# Editing a minibinder against a hemerythrin family protein

The target is a hemerythrin family protein from a Rhodospirillaceae bacterium.

Target sequence: MNWKNEYSVGVAKFDDDHVIILNLIDTYLTQSDSGLDLKTVRFIIDQLGDYSQSHFKAEEEYMTEIGFPRMEDHRRRHHEMLDQLTYIRDQCEKGEVSVVEVTAKFLHDWWNNHILIEDMAYKRFADSGQA

Starting binder: SRRLRELKEELKRALRELRRTRDVEEFKRKLRELLEKYPAEDVGMMLFEAIKEVMPEPRIQRIANAIFFALAQGAGKEGIEEAERILERLERMQ

Computed backbone of the complex, before any changes:
Amino acid sequence: MNWKNEYSVGVAKFDDDHVIILNLIDTYLTQSDSGLDLKTVRFIIDQLGDYSQSHFKAEEEYMTEIGFPRMEDHRRRHHEMLDQLTYIRDQCEKGEVSVVEVTAKFLHDWWNNHILIEDMAYKRFADSGQA
Amino acid sequence: SRRLRELKEELKRALRELRRTRDVEEFKRKLRELLEKYPAEDVGMMLFEAIKEVMPEPRIQRIANAIFFALAQGAGKEGIEEAERILERLERMQ
């Protein structure tokens, strides 16, 4: 999946994080479609967890700084994703290949919606404060 | 594992040397040597981590992602050649 300017949330650091995360998900999707290796997927999930945790913390601090009114809903969505990454990691440990395979599309859909809809909301809020 | 940790340390040393000398062809040679000894997926994973540890800049991390993607497609000649093409971008960003 290639990065596009319409994915920008107006904060360069967050855009950089999003590119890394989406590329990891792309690799996971490719593994699901063409021959899943649990070692490789486990590595991807570990990296997604690390980047997501750091990224979500920074995003939440930013939303606090700008006074984004829906920050609590946004934080809840972040917690839900971190929980899902823990679940998927556990399924990798258990060798649950079929569960791990179907979860790749869930992550792809979740992250695309999160960036294009949910993160874009704080961008629009920040932009409106400048008008 | 111990074998993967050794692979990662070799890659970190090679990256530090690349950063010092800017000799991308020597790094490619070392990478090909390691690809003869280790599965391409393992090299891709350990190189991703090694780059994160040695060159943490976000732009370089995007390059590390691209190399990992290329090598995760398997040990095919096309994946290795793609990884090498991407490595030349890394030199320009040091």

Every structure and effect on binding described here is computed, and none is measured.

## Helices 3 and 4 of the binder

The first round changes F to N at position 69, in helix 4, and the modelled interface improves. F69 lies against the target's D26 and T27, whereas N69 hydrogen-bonds to T27, and the binder's Q73 now rests on target T30. A small amide probably suits this polar patch better than an aromatic ring. The edit is kept.

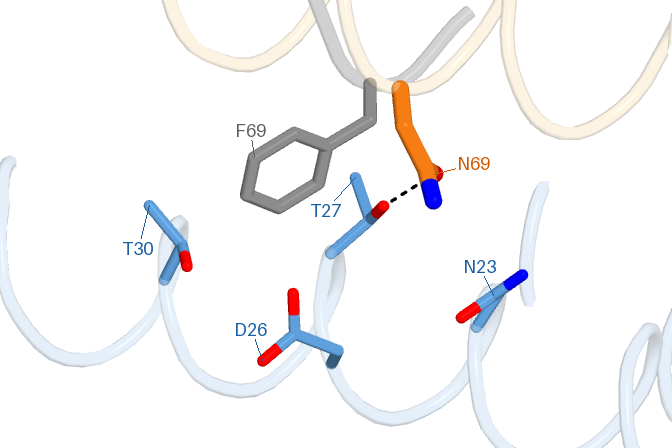
F to N at position 69 near target D26, T27 and T30, with the old side chain gray, the new one orange and target residues blue. Each close-up shows one of several predicted models, with close polar atoms joined by dashes; the discussion ignores those that don't recur across predictions.

The next round combines M to K at position 45, in helix 3, with N to W at position 65, in helix 4. By the model, this variant is far less likely to bind than the best design so far, and it has no reliable placement. M45 normally covers target K39 and F43, while N65 fits against I20 and N23. Charge repulsion near K39 or crowding by tryptophan could be responsible. Neither edit stays.

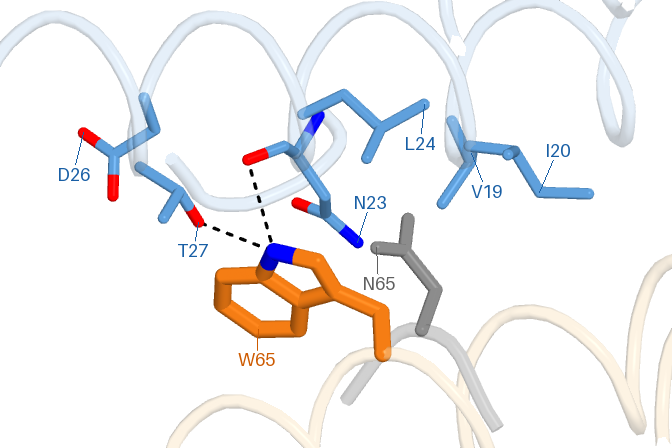
N to W at position 65, near target I20, N23 and L24.

Together, D to S at position 42 and E to R at position 49 are predicted to be severely damaging, leaving the binder's position uncertain. In the best design so far, D42 forms a salt bridge with target K39, and E49 lies on F43. Both helix 3 acids disappear at once, so their roles cannot be separated here, and both are restored.

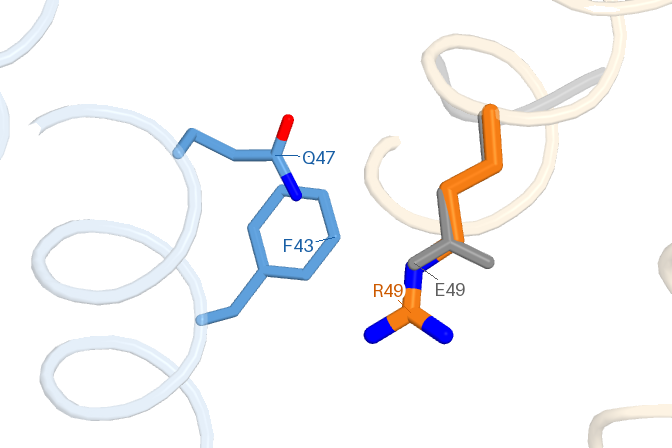
E to R at position 49, overlaid on the earlier design's pose, near target F43 and Q47.

With E to V at position 49 alone, the modelled interface deteriorates. Valine still touches the target's F43, so the contacts do not explain the decline. Its branched side chain may suit the helix less well than glutamate, which stays.

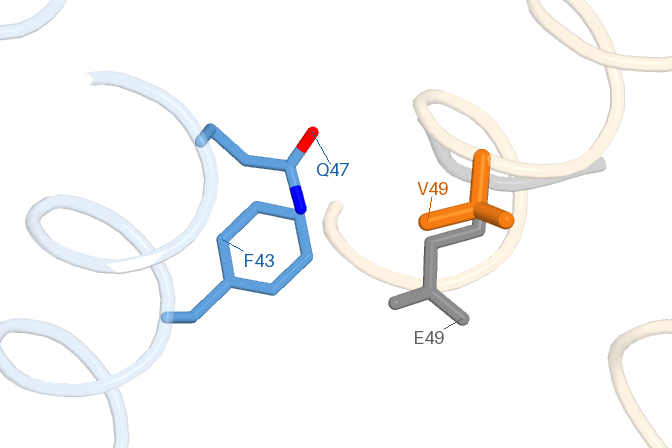
E to V at position 49, beside target F43 and Q47.

Pairing E to I at position 49 with Q to R at position 61 makes binding much less likely, by the model, and yields no dependable complex. Besides replacing the glutamate on target F43, it removes a helix 4 glutamine that touches I20 and hydrogen-bonds to Y51. Either edit could be the cause, and both are dropped.

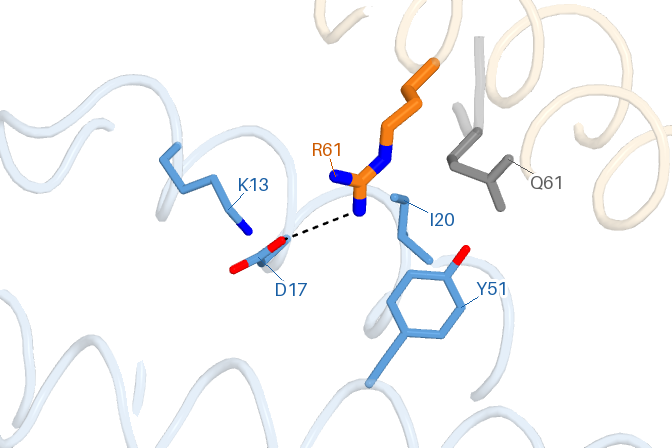
Q to R at position 61, near target D17, I20 and Y51.

## Beside the target's loop and first helix

Changing E to R at position 41, in helix 3, is predicted to be advantageous. E41 puts a negative charge close to D37, in a target loop, while R41 rests against that residue. Relief of repulsion is the likely benefit, and arginine is carried forward.

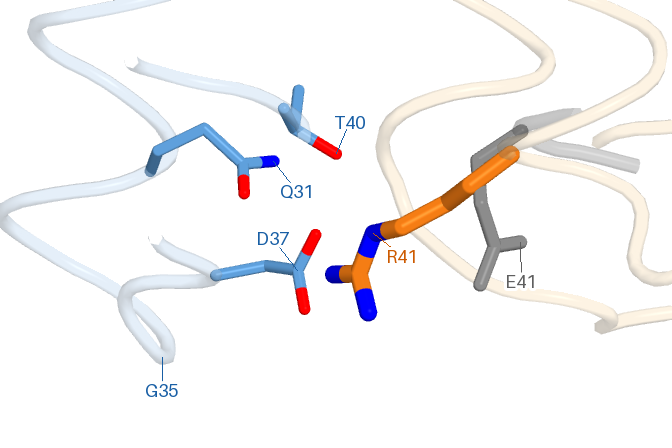
E to R at position 41, near target Q31, G35, D37 and T40.

The following round makes two helix 4 edits, P to R at position 58 and N to V at position 65, and the modelled interface improves. P58 touches only target D16; R58 also forms a salt bridge with D17, lies against Y51 and hydrogen-bonds to S54. V65 extends its position's contact from N23 to the hydrophobic I20 and L24, while nearby contacts rearrange. Both edits make chemical sense, but neither can claim the gain alone. They are kept together.

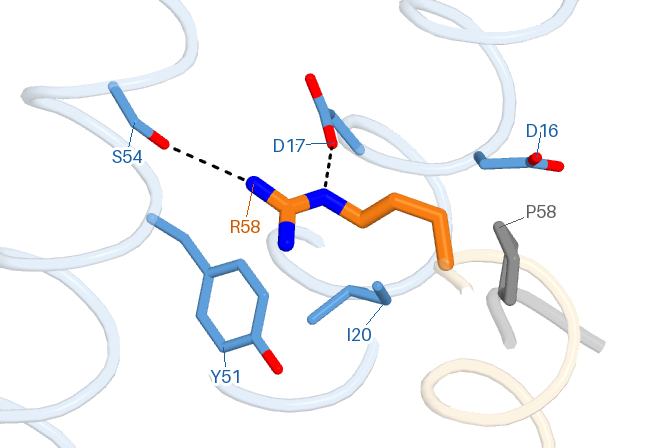
P to R at position 58, near target D16, D17, Y51 and S54.

An edit of I to L at position 63 is predicted to be tolerated, with no real change. Neither helix 4 residue makes lasting contact with the target, although the binder's R58 loses its hydrogen bond to target S54. The best design so far keeps isoleucine.

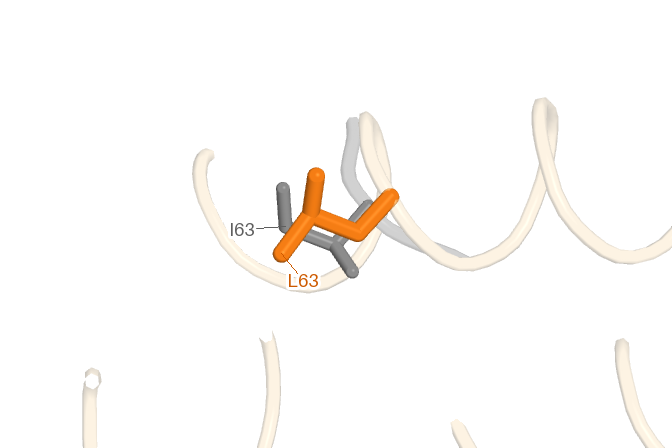
I to L at position 63, with no target residue close enough to be drawn.

With A to G at position 66, also in helix 4, the design is more likely to bind, by the model. Neither residue consistently touches the target, and the binder's R62 loses contact with target I20. The contacts offer no explanation for this gain, but glycine is carried forward.

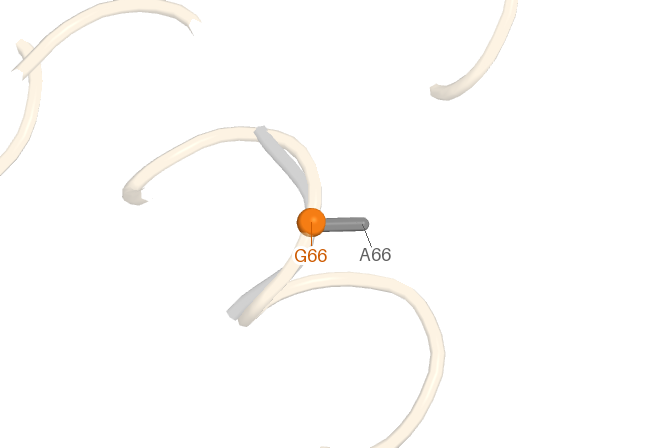
A to G at position 66, with no target residue near enough to appear.

## Around target D37, F43 and Y51

Combining M to Y at position 45 with Q to R at position 61 is predicted to be highly damaging, and no convincing arrangement emerges. A rigid ring replaces the flexible methionine on target K39 and F43, and a longer, charged side chain replaces the glutamine bonded to Y51. Either might fit poorly, so the cause stays open. The pair is discarded.

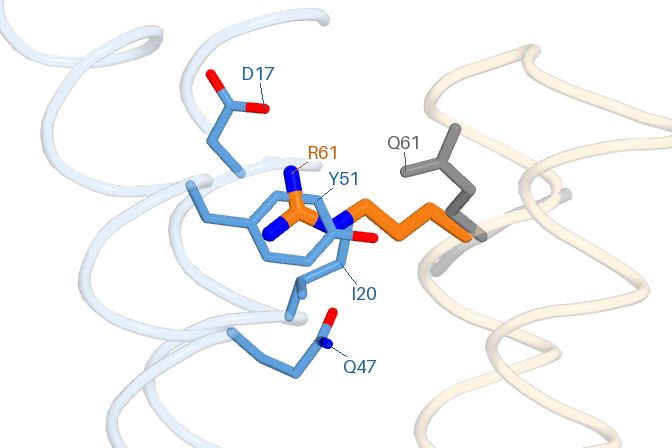
Q to R at position 61, placed on the earlier design's pose, near target I20, Q47 and Y51.

After R to K at position 41, the modelled interface is about as good as before. In the best design so far, R41 only grazes target Q31, G35, D37 and T40. K41 hydrogen-bonds to Q31 and forms a salt bridge with D37, yet brings no gain. Either positive residue seems to serve, and arginine stays.

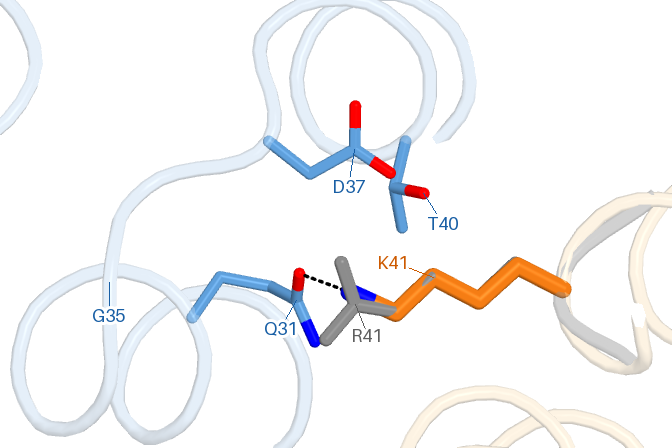
R to K at position 41, near target Q31 and D37.

Changing K to E at position 52, in helix 3, makes the modelled interface deteriorate sharply. K52 hydrogen-bonds to target Q47 and lies against Y51. E52 hydrogen-bonds to Y51 instead, and the binder's Q61 loses its packing there. The charge reversal may also hurt, since K52 pairs with target D50 in the starting design. Lysine is retained.

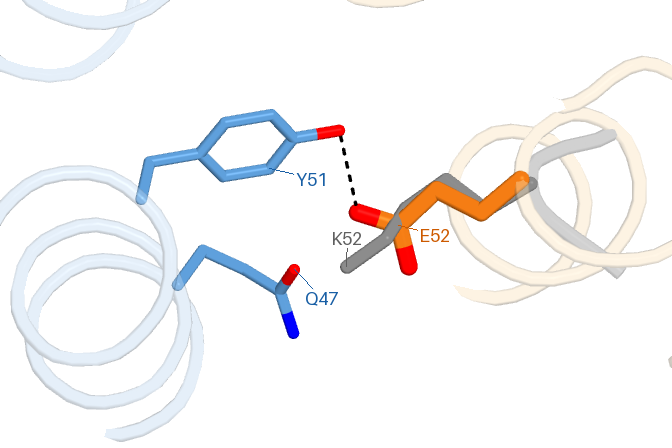
K to E at position 52, beside target Q47 and Y51.

With R to Y at position 41, the design is far less likely to bind, by the model. Tyrosine brushes target Q31, D37 and T40 much as arginine does, so contacts say little. Losing the positive charge may contribute, but tyrosine's bulky ring may also be awkward here. R41 stays.

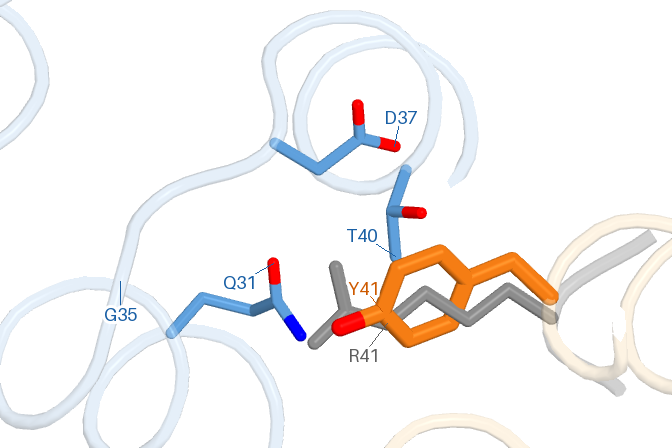
R to Y at position 41, near target Q31, D37 and T40.

## Near target D16, K39 and F43

A round joining D to S at position 42 with R to F at position 62 is predicted to be very damaging, and the model cannot place the binder with confidence. Two salt bridges are removed: binder D42 with target K39, and binder R62, in helix 4, with target D16. R62 also lies against V19, where a ring might fit badly. Neither edit is adopted.

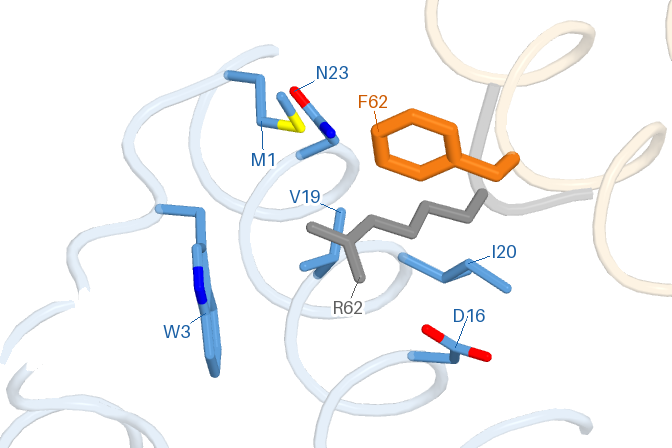
R to F at position 62, near target W3, D16, V19 and I20.

With E to I at position 49 by itself, the modelled interface deteriorates greatly, and no trustworthy pose remains. This edit could therefore account for the earlier result in combination with R61. Although E49 lies on the target's hydrophobic F43, both branched hydrophobic replacements fare worse, suggesting that glutamate's shape or charge matters. E49 remains.

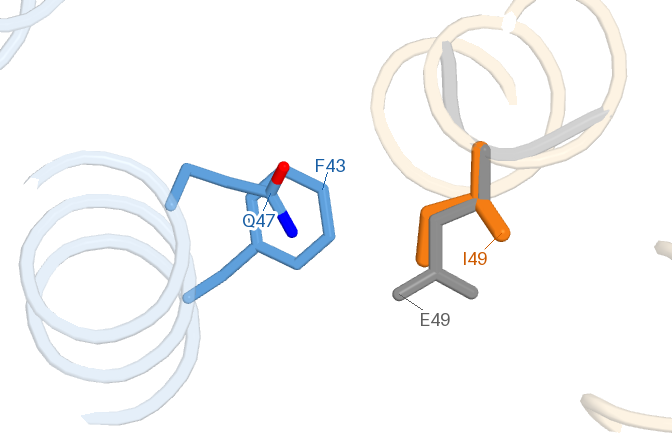
E to I at position 49, superimposed on the earlier design's pose, near target F43 and Q47.

On its own, D to S at position 42 leaves the design less likely to bind, by the model. Short, neutral serine loses the salt bridge to target K39 and makes no lasting contact, though the binder's R41 settles against D37. The decline is milder than in either pair containing this edit, suggesting that R49 and F62 add harm of their own. Aspartate stays.

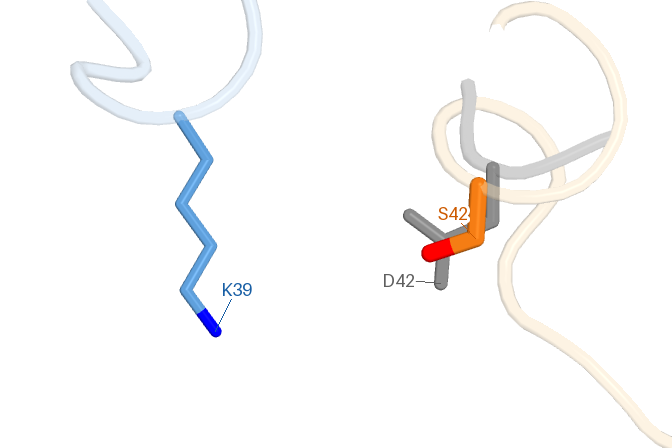
D to S at position 42, beside target K39.

The edit R to A at position 62 is predicted to be tolerated, leaving the interface about level. Alanine still touches target V19 but loses the salt bridge to D16, while binder R41 and N69 gain packing on D37 and T27. That bridge appears dispensable, so phenylalanine's bulk is a likelier problem in the earlier pair. The best design so far keeps R62.

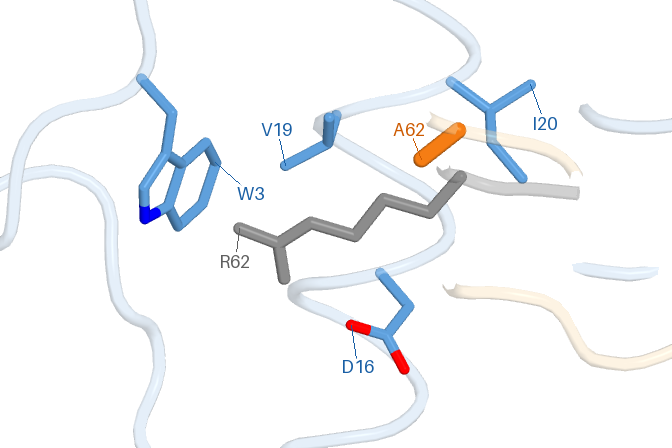
R to A at position 62, near target D16, V19 and I20.

## What the target wants from a binder

The best design overall carries E to R at position 41, P to R at position 58, N to V at position 65, A to G at position 66 and F to N at position 69. Its modelled interface is confidently placed and far better than the starting one.

Final binder: SRRLRELKEELKRALRELRRTRDVEEFKRKLRELLEKYPARDVGMMLFEAIKEVMPERRIQRIAVGIFNALAQGAGKEGIEEAERILERLERMQ

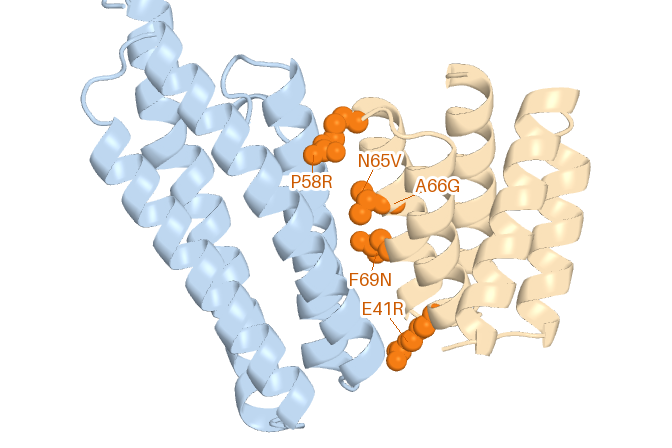
The final complex, with the target pale blue, the binder pale orange and side chains that differ from the start as orange spheres.

The predictions favor a hydrophobic center bordered by matched polar groups. Binder M45, F48 and F68 gather around target F43, with F68 and V65 covering L24, although none of these positions is tested alone. Around them, the model prefers an acid at position 42 for K39, glutamate at 49 over F43, lysine at 52 for Q47, arginine or lysine at 41 near D37, and a small amide at 69 for T27.

R58, which reaches target D17, is favored together with V65, and G66 is favored for reasons that remain unclear. Q61 supplies a hydrogen bond to Y51, though its importance is never isolated, and position 62 accepts arginine or alanine.

The predictions argue against glutamate or tyrosine at position 41, serine at 42, valine or isoleucine at 49, and glutamate at 52. Lysine or tyrosine at 45, arginine at 49 or 61, phenylalanine at 62 and tryptophan at 65 fare badly only in pairs, so the case against each is less certain.